Fitting an antibody to the loops of a bdelloid GSKIP domain

This site asks an antibody to cover hydrophobic side chains, satisfy exposed loop backbone and accommodate charges of both signs, all within one patch. The target is a GSKIP domain-containing protein from Bdelloidea, and the binder is an Fv with heavy (HC) and light (LC) chains, each numbered sequentially. Every structure and outcome here is computed, and none has been tested experimentally.

Target: MNERSGEQGDFLAEAQLAINDVGDGIVAEKNLSKRLNNPDDMSTGYINIKSNSNKEYCIELSLKGYRIVGYHFDDNNQPSNIYYESLQALLTNESKSYVNSFAESLQQKLFATKHQLEQDQDNDDDDDDDKDHNSNSDKQNKE

Starting Fv: VH: EVQLVESGGGLVQPGGSLRLSCAASGFTFSSNVMSWVRQAPGKGLEWVSLIFADGSANYADSVKGRFIISRDNSKNTLYLQMNSLRAEDTAVYYCARVAFLFALDVWGQGTTVTVSS VL: DIQLTQSPSFLSASVGDRVTITCRASQGTGSSVAWYQQKPGKAPKLLIYGTTKLQSGVPSRFSGSGSGTEFKLTISSLQPEDFATYYCQQPNDDDRLTFGQGTRLEIK

Predicted starting complex, target first:
Amino acid sequence: MNERSGEQGDFLAEAQLAINDVGDGIVAEKNLSKRLNNPDDMSTGYINIKSNSNKEYCIELSLKGYRIVGYHFDDNNQPSNIYYESLQALLTNESKSYVNSFAESLQQKLFATKHQLEQDQDNDDDDDDDKDHNSNSDKQNKE
Amino acid sequence: EVQLVESGGGLVQPGGSLRLSCAASGFTFSSNVMSWVRQAPGKGLEWVSLIFADGSANYADSVKGRFIISRDNSKNTLYLQMNSLRAEDTAVYYCARVAFLFALDVWGQGTTVTVSS
Amino acid sequence: DIQLTQSPSFLSASVGDRVTITCRASQGTGSSVAWYQQKPGKAPKLLIYGTTKLQSGVPSRFSGSGSGTEFKLTISSLQPEDFATYYCQQPNDDDRLTFGQGTRLEIK
Repeated sequence: MNERSGEQGDFLAEAQLAINDVGDGIVAEKNLSKRLNNPDDMSTGYINIKSNSNKEYCIELSLKGYRIVGYHFDDNNQPSNIYYESLQALLTNESKSYVNSFAESLQQKLFATKHQLEQDQDNDDDDDDDKDHNSNSDKQNKE
Repeated sequence: EVQLVESGGGLVQPGGSLRLSCAASGFTFSSNVMSWVRQAPGKGLEWVSLIFADGSANYADSVKGRFIISRDNSKNTLYLQMNSLRAEDTAVYYCARVAFLFALDVWGQGTTVTVSS
Repeated sequence: DIQLTQSPSFLSASVGDRVTITCRASQGTGSSVAWYQQKPGKAPKLLIYGTTKLQSGVPSRFSGSGSGTEFKLTISSLQPEDFATYYCQQPNDDDRLTFGQGTRLEIK
């Protein structure tokens, strides 16, 4: 019933949730490591990330946070001593390509939002033959 | 429902020993880091010890060498063996689950240890 | 070892007030802080973890902020049930935990 009260210590499940939160297109590839993850050992989760510049990272999630443990998929031979509180924080600090891709995605969302607001204002003023267009513009509000 | 229930507190003489227990339910005990925290009467919280899933443990300097944290994963139980007890060990002892970034997200109600002649 | 010093140690405030409690670490470790509320005769309750993340079931009037060596817990509009003692906590580099000395918040 209470989903959060039973989830502590399952960092393999947390790793999957962290991957899901990375937006599509912000990295080239994201998956859980089939080789490093052990379903019987929930104290760690391992994440593979390939940036849009084709750099690879293997990332360990544990009680201590997120850290890079290797620079190829499924590689845990170069563990960093630097821990982050989120996958986003790690990628922001360690991957220039991620920062650029995230900034571009955010800029596109802000542009679309501004465009929506400008259309709503114009449609209030120009609704004579555009009332159907105003309703068409309002279809972006159907979500 | 996640629960932690401490037991084994009581009155003990200085130099004596006492073993506290913490029964865990509602979560996978064997994969979680567990901790003891104490609070002397009218005072603040003081971390005592923690134990990882693999049995490795850390201790506060004030108890190191006298207290032994342990776990029995088959019984979902955390223990604290307290030896060479001193008056300053008088406190309510809480069992807690250690969650992400070492936050203590679940606490028991505590068991009272009084060290007095 | 890190020492955590809370200020103020004691605070008197009225319902509806905005309250800020500061936790200062003796050195920066890059570690986040957790905040706890404790009422008399009760076990502590986790409010904030990871410096800013609200624990499930905690009212949104609680918030956390800070970085480096200085962290803050803010209650945006104090309610009668918020009169309690508040503690900050942080892990050190050796996976040992430290609590601040506590801040007792009372009704004015």

At the outset, HC F100 in CDR-H3 rests against target F11, L61, G65 and Y66. HC L101 makes a backbone hydrogen bond with target L63, HC F102 covers target L63 and K64, and LC D95 forms a salt bridge with that lysine. Each round is compared with the template, the best design so far.

Round 1 combines HC S31→G, LC S56→H and LC D95→F, and probably binds far more loosely than the template. No reliable pose emerges. Neither serine had much contact, so the likeliest cause is the loss of the CDR-L3 carboxylate that paired with target K64.

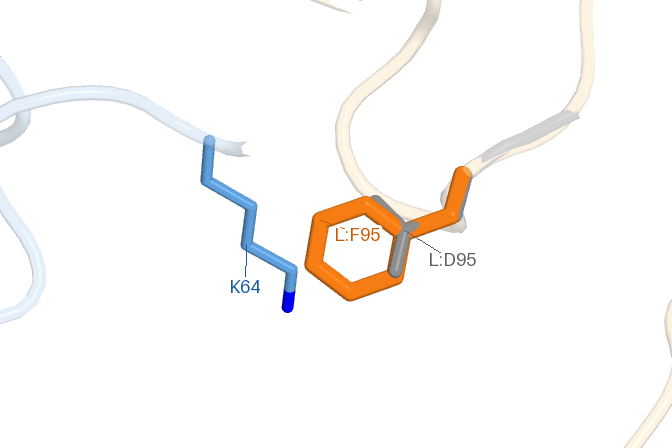
LC D95→F is overlaid on the earlier pose near target K64, with the old side chain gray, the new one orange and target residues blue. Throughout, dashed lines are the polar contacts of just the one model drawn; only those that persist from model to model count as bonds in the text.

In round 2, HC R97→S, V98→D and F100→Y likely lose heavily on binding. The model cannot place this variant with confidence. These CDR-H3 residues lay against target Q8, L63 and the F11 patch, respectively, and bringing a carboxylate and a hydroxyl to nonpolar surface plausibly costs desolvation.

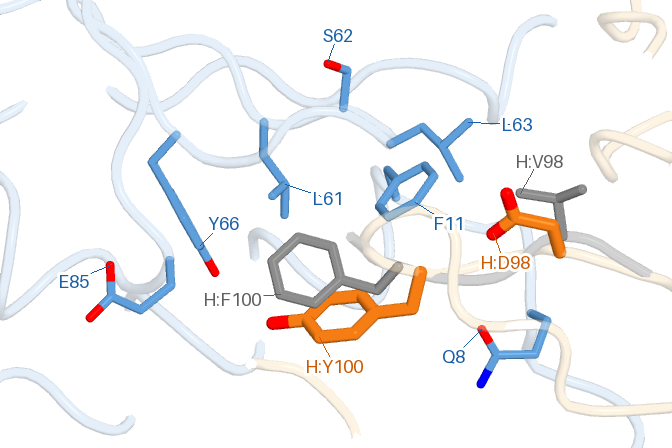
HC F100→Y and V98→D are overlaid on the earlier pose near target F11, L61, L63 and Y66.

Round 3, with HC F52→Y and LC D94→G, seems to leave predicted complex formation unaffected. The CDR-H2 ring grazes target L63 before and after, now also brushing K64, and LC 94 has no lasting contact either way. Both look peripheral, and the template stays.

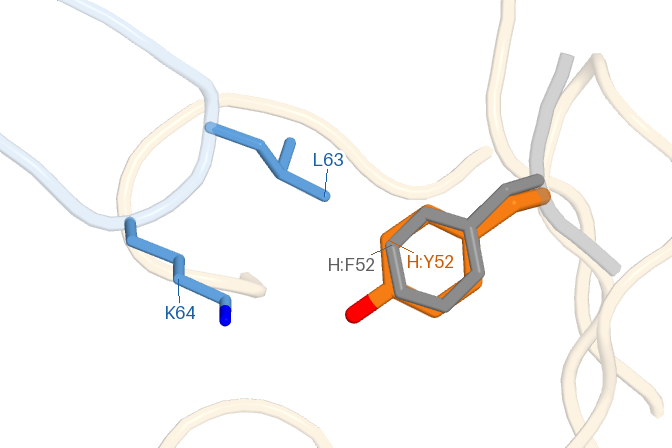
HC F52→Y is shown with target L63 and K64.

With HC S31→A, F52→R and A99→F in round 4, the Fv is expected to bind much less strongly. There is no dependable pose to inspect. HC A99 sat against target Q8, where a phenyl ring may not fit, and the arginine could bring unwelcome charge toward target L63.

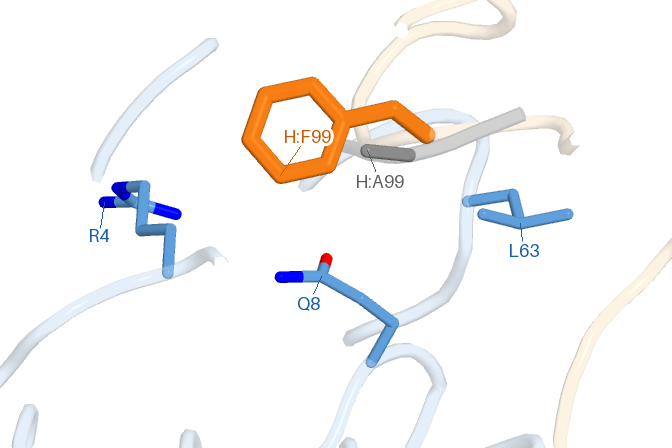
HC A99→F is shown with target R4, Q8 and L63.

For round 5, the model estimates that HC N32→S, HC A103→K and LC D93→N boost binding. HC K103, where alanine made no contact, forms a salt bridge with target E7, and LC N93 just reaches target K64. As the pose shifts, HC S31 takes over from HC N32 in hydrogen bonding to the target Q8 backbone, and LC K53 meets target E85. The added positive charge may suit these acidic loops, enough to offset HC D105 approaching target E7. All three substitutions enter the template.

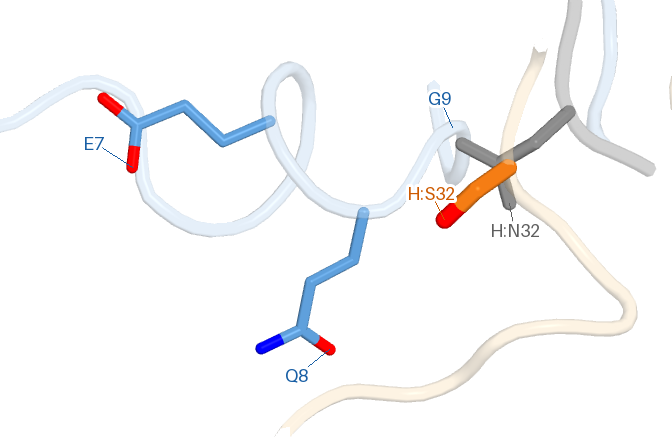
HC N32→S is shown with target E7, Q8 and G9.

Round 6 brings HC R97→Y, LC K53→P and LC S56→R, and the predicted verdict is destabilizing. The tyrosine trades the arginine's contact with target E7 for a hydrogen bond to Q8, the proline gives up target E85, and LC 56 stays out of contact. HC V98 also leaves target L63. One new hydrogen bond apparently cannot repay removing two basic residues from beside glutamates.

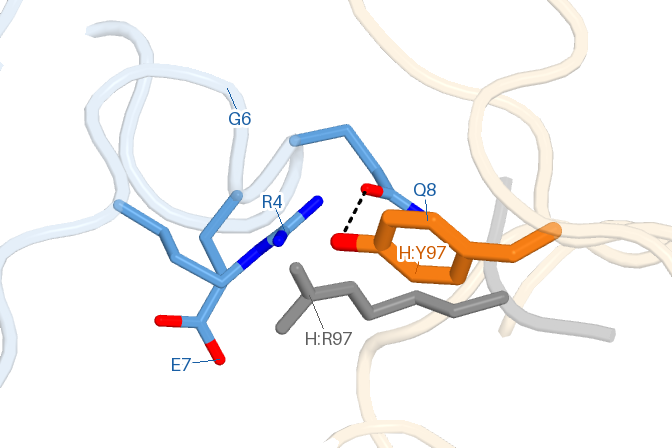
HC R97→Y is shown with target R4, G6, E7 and Q8.

Round 7, with HC A53→D, LC S31→T and LC P91→V, is probably tighter than the template. LC T31 in CDR-L1 leans on target Y83, which serine did not, and LC V91 edges up to target K64, while HC 53 remains clear. New hydrogen bonds join the LC G30 and target Y83 backbones, and the LC N93 backbone and target K64. This broader light-chain contact seems to outweigh HC K103 leaving target E7 and HC V98 leaving L63. The set is carried forward.

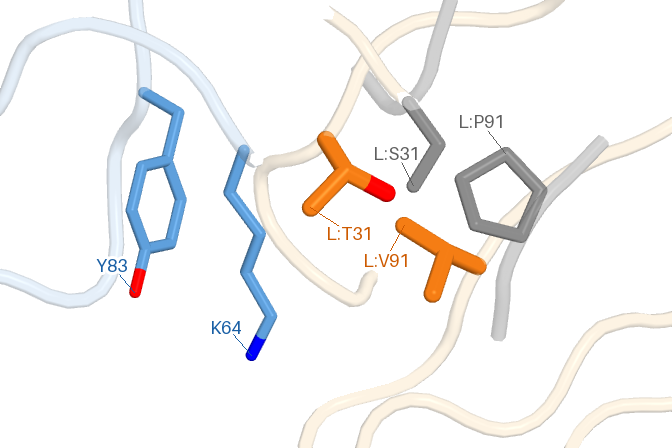
LC S31→T and P91→V are shown with target K64 and Y83.

In round 8, HC D53→T, HC K103→A and LC T31→S likely lose on binding. Only the threonine had a steady contact, and serine, a methyl group shorter, no longer reaches target Y83. The pose moves, breaking both hydrogen bonds gained in round 7 and separating LC K53 from target E85. The methyl may matter, though the charge changes could also contribute.

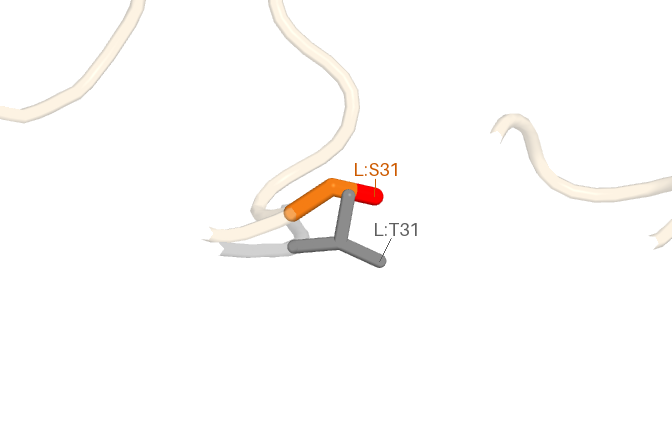
LC T31→S is shown with the old binder laid onto the new pose and no target residue close enough to draw.

Round 9, with HC R97→S, HC F102→Y and LC N92→I, seems to disfavor complex formation in the model. The tyrosine still covers target L63 and K64, HC 97 swaps a glancing contact with target Q8 for one with R4, and LC 92 loses its light touch on K64. These small differences explain little, but the Fv shifts and sheds the same two light-chain hydrogen bonds.

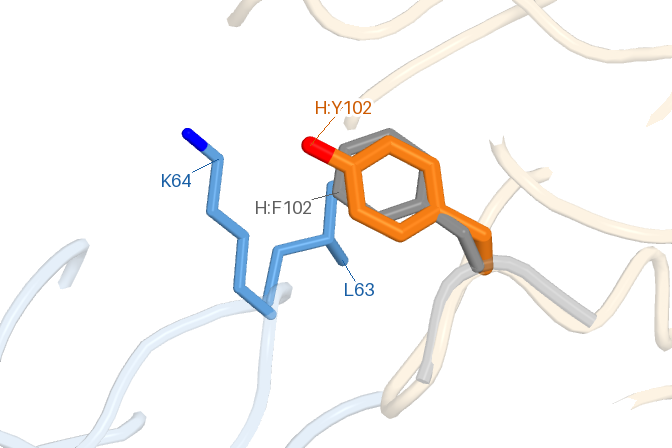
HC F102→Y is shown with target L63 and K64.

Given HC T28→W, LC N93→S and LC D95→G in round 10, the Fv is predicted to bind far less strongly. Its placement becomes uncertain. HC T28 was by now out of contact, whereas both LC residues held target K64, through a backbone hydrogen bond and the salt bridge. As in round 1, losing the aspartate is a suspect, although tryptophan's bulk could also interfere.

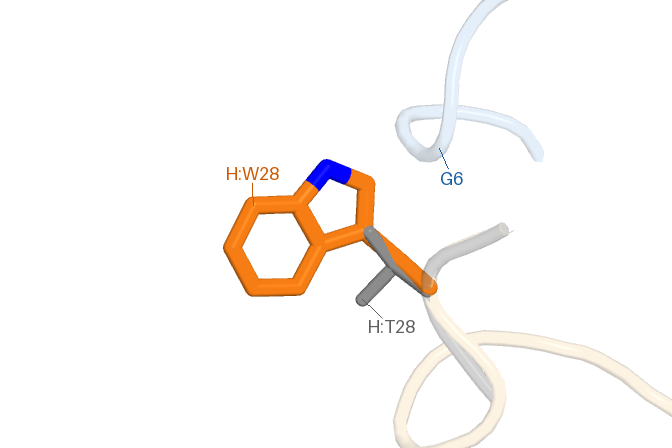
HC T28→W is overlaid on the earlier pose near target G6.

In round 11, the model estimates that HC S31→I, F100→D and D105→E sharply diminish binding. No convincing complex forms. HC S31 only skimmed target Q8 and G9, and HC D105 had no steady partner, but HC F100 nestled among target F11, L61, L63, G65 and Y66. Aspartate there would presumably bury a charge while surrendering the ring's surface.

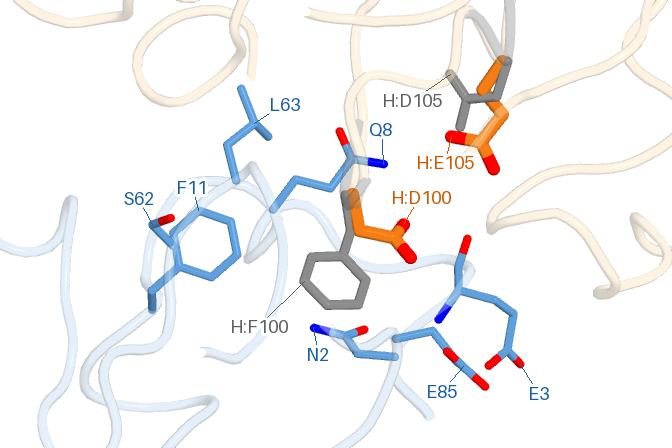
HC F100→D and D105→E are overlaid on the earlier pose near target Q8, F11, L63 and E85.

Round 12 tries HC F100→Y, HC L101→W and LC T29→I, with a strongly destabilizing predicted verdict. The pose is again unresolved. LC T29 merely brushed target N81, so suspicion falls on CDR-H3, where enlarging two neighbors could crowd the loop and disturb the backbone bond from HC 101 to target L63.

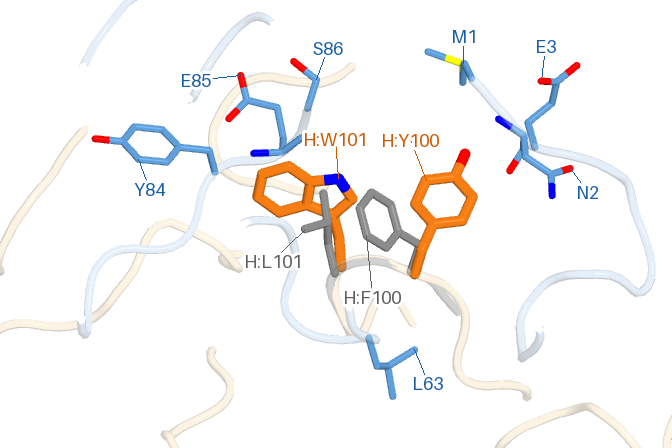
HC F100→Y and L101→W are overlaid on the earlier pose near target L63, Y84 and E85.

Round 13 pairs LC S32→P with LC T51→N, and is probably tighter than the template. Neither original residue had a lasting contact. Proline now lies against target Y83, Y84 and E85, while asparagine in CDR-L2 only grazes E85. The Fv resettles with LC T29 on target N81 and LC T31 and V91 on target K64, giving up the LC G30 hydrogen bond and HC F100's contact with target Y66. Proline plausibly supplies a rigid nonpolar surface for the tyrosine-bearing loop. Both substitutions join the template.

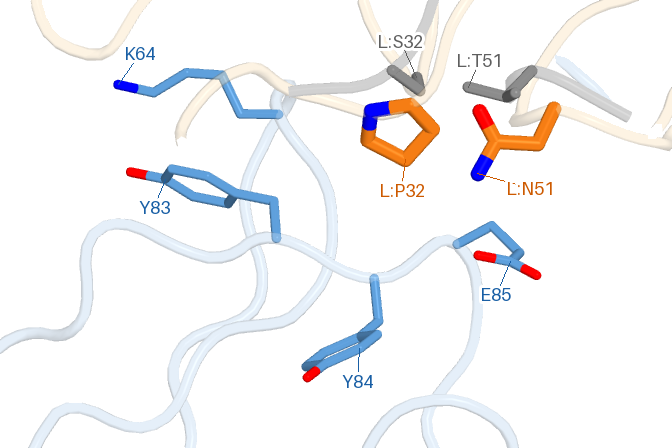
LC S32→P and T51→N are shown with target K64, Y83, Y84 and E85.

In round 14, HC F100→Y, HC F102→L and the framework substitution LC Y49→M likely lose on binding. Tyrosine keeps the hydrophobic contacts and hydrogen bonds to the target E85 backbone, but the backbone bond to E7 disappears. Leucine still covers target L63 and K64, yet loses its backbone bond to L63. LC 49 touches the target in neither form. LC D95 draws closer to target K64, but LC T31 and K53 disengage, suggesting that the new side chains seat the whole Fv less well.

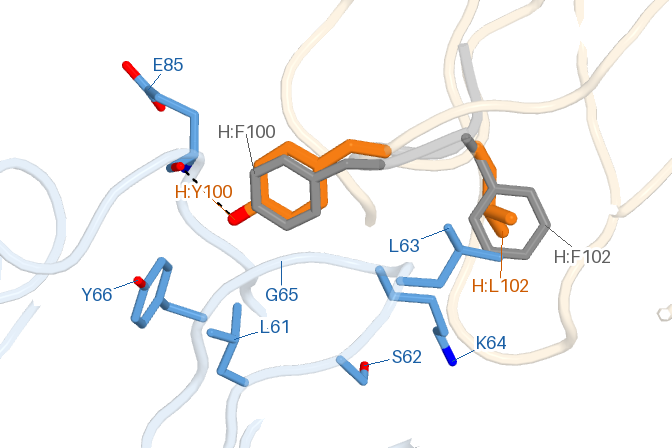
HC F100→Y and F102→L are shown with target L61, L63, K64 and E85.

The best design overall comes from round 13. It carries HC S32, D53 and K103 with LC T31, P32, N51, V91 and N93, and is predicted to bind far better than the start, with moderate confidence in its interface.

Final Fv: VH: EVQLVESGGGLVQPGGSLRLSCAASGFTFSSSVMSWVRQAPGKGLEWVSLIFDDGSANYADSVKGRFIISRDNSKNTLYLQMNSLRAEDTAVYYCARVAFLFKLDVWGQGTTVTVSS VL: DIQLTQSPSFLSASVGDRVTITCRASQGTGTPVAWYQQKPGKAPKLLIYGNTKLQSGVPSRFSGSGSGTEFKLTISSLQPEDFATYYCQQVNNDDRLTFGQGTRLEIK

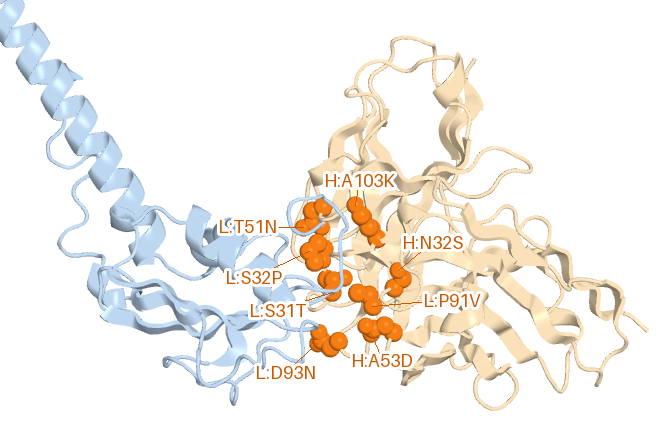
The final complex shows the target in pale blue, the binder in pale orange and side chains that differ from the start as orange spheres.

The predictions favor a hydrophobic CDR-H3 tip, with phenylalanine at HC 100 against target F11, L61, L63 and G65, and HC L101 and F102 bonding through their backbones to target L63. Target K64 is best served by an acid at LC 95, supported by LC V91 and the backbone of LC N93, a residue that also hydrogen bonds to target N81. Along target Y83 to E85, the model prefers compact side chains with nonpolar surface, LC T31 and P32, with LC K53 beside the glutamate.

The predictions argue against removing the LC 95 carboxylate, putting charge or a hydroxyl at HC 100, and adding bulk at HC 99 or 101. Because every substitution arrived with others, these preferences remain inferences about individual positions.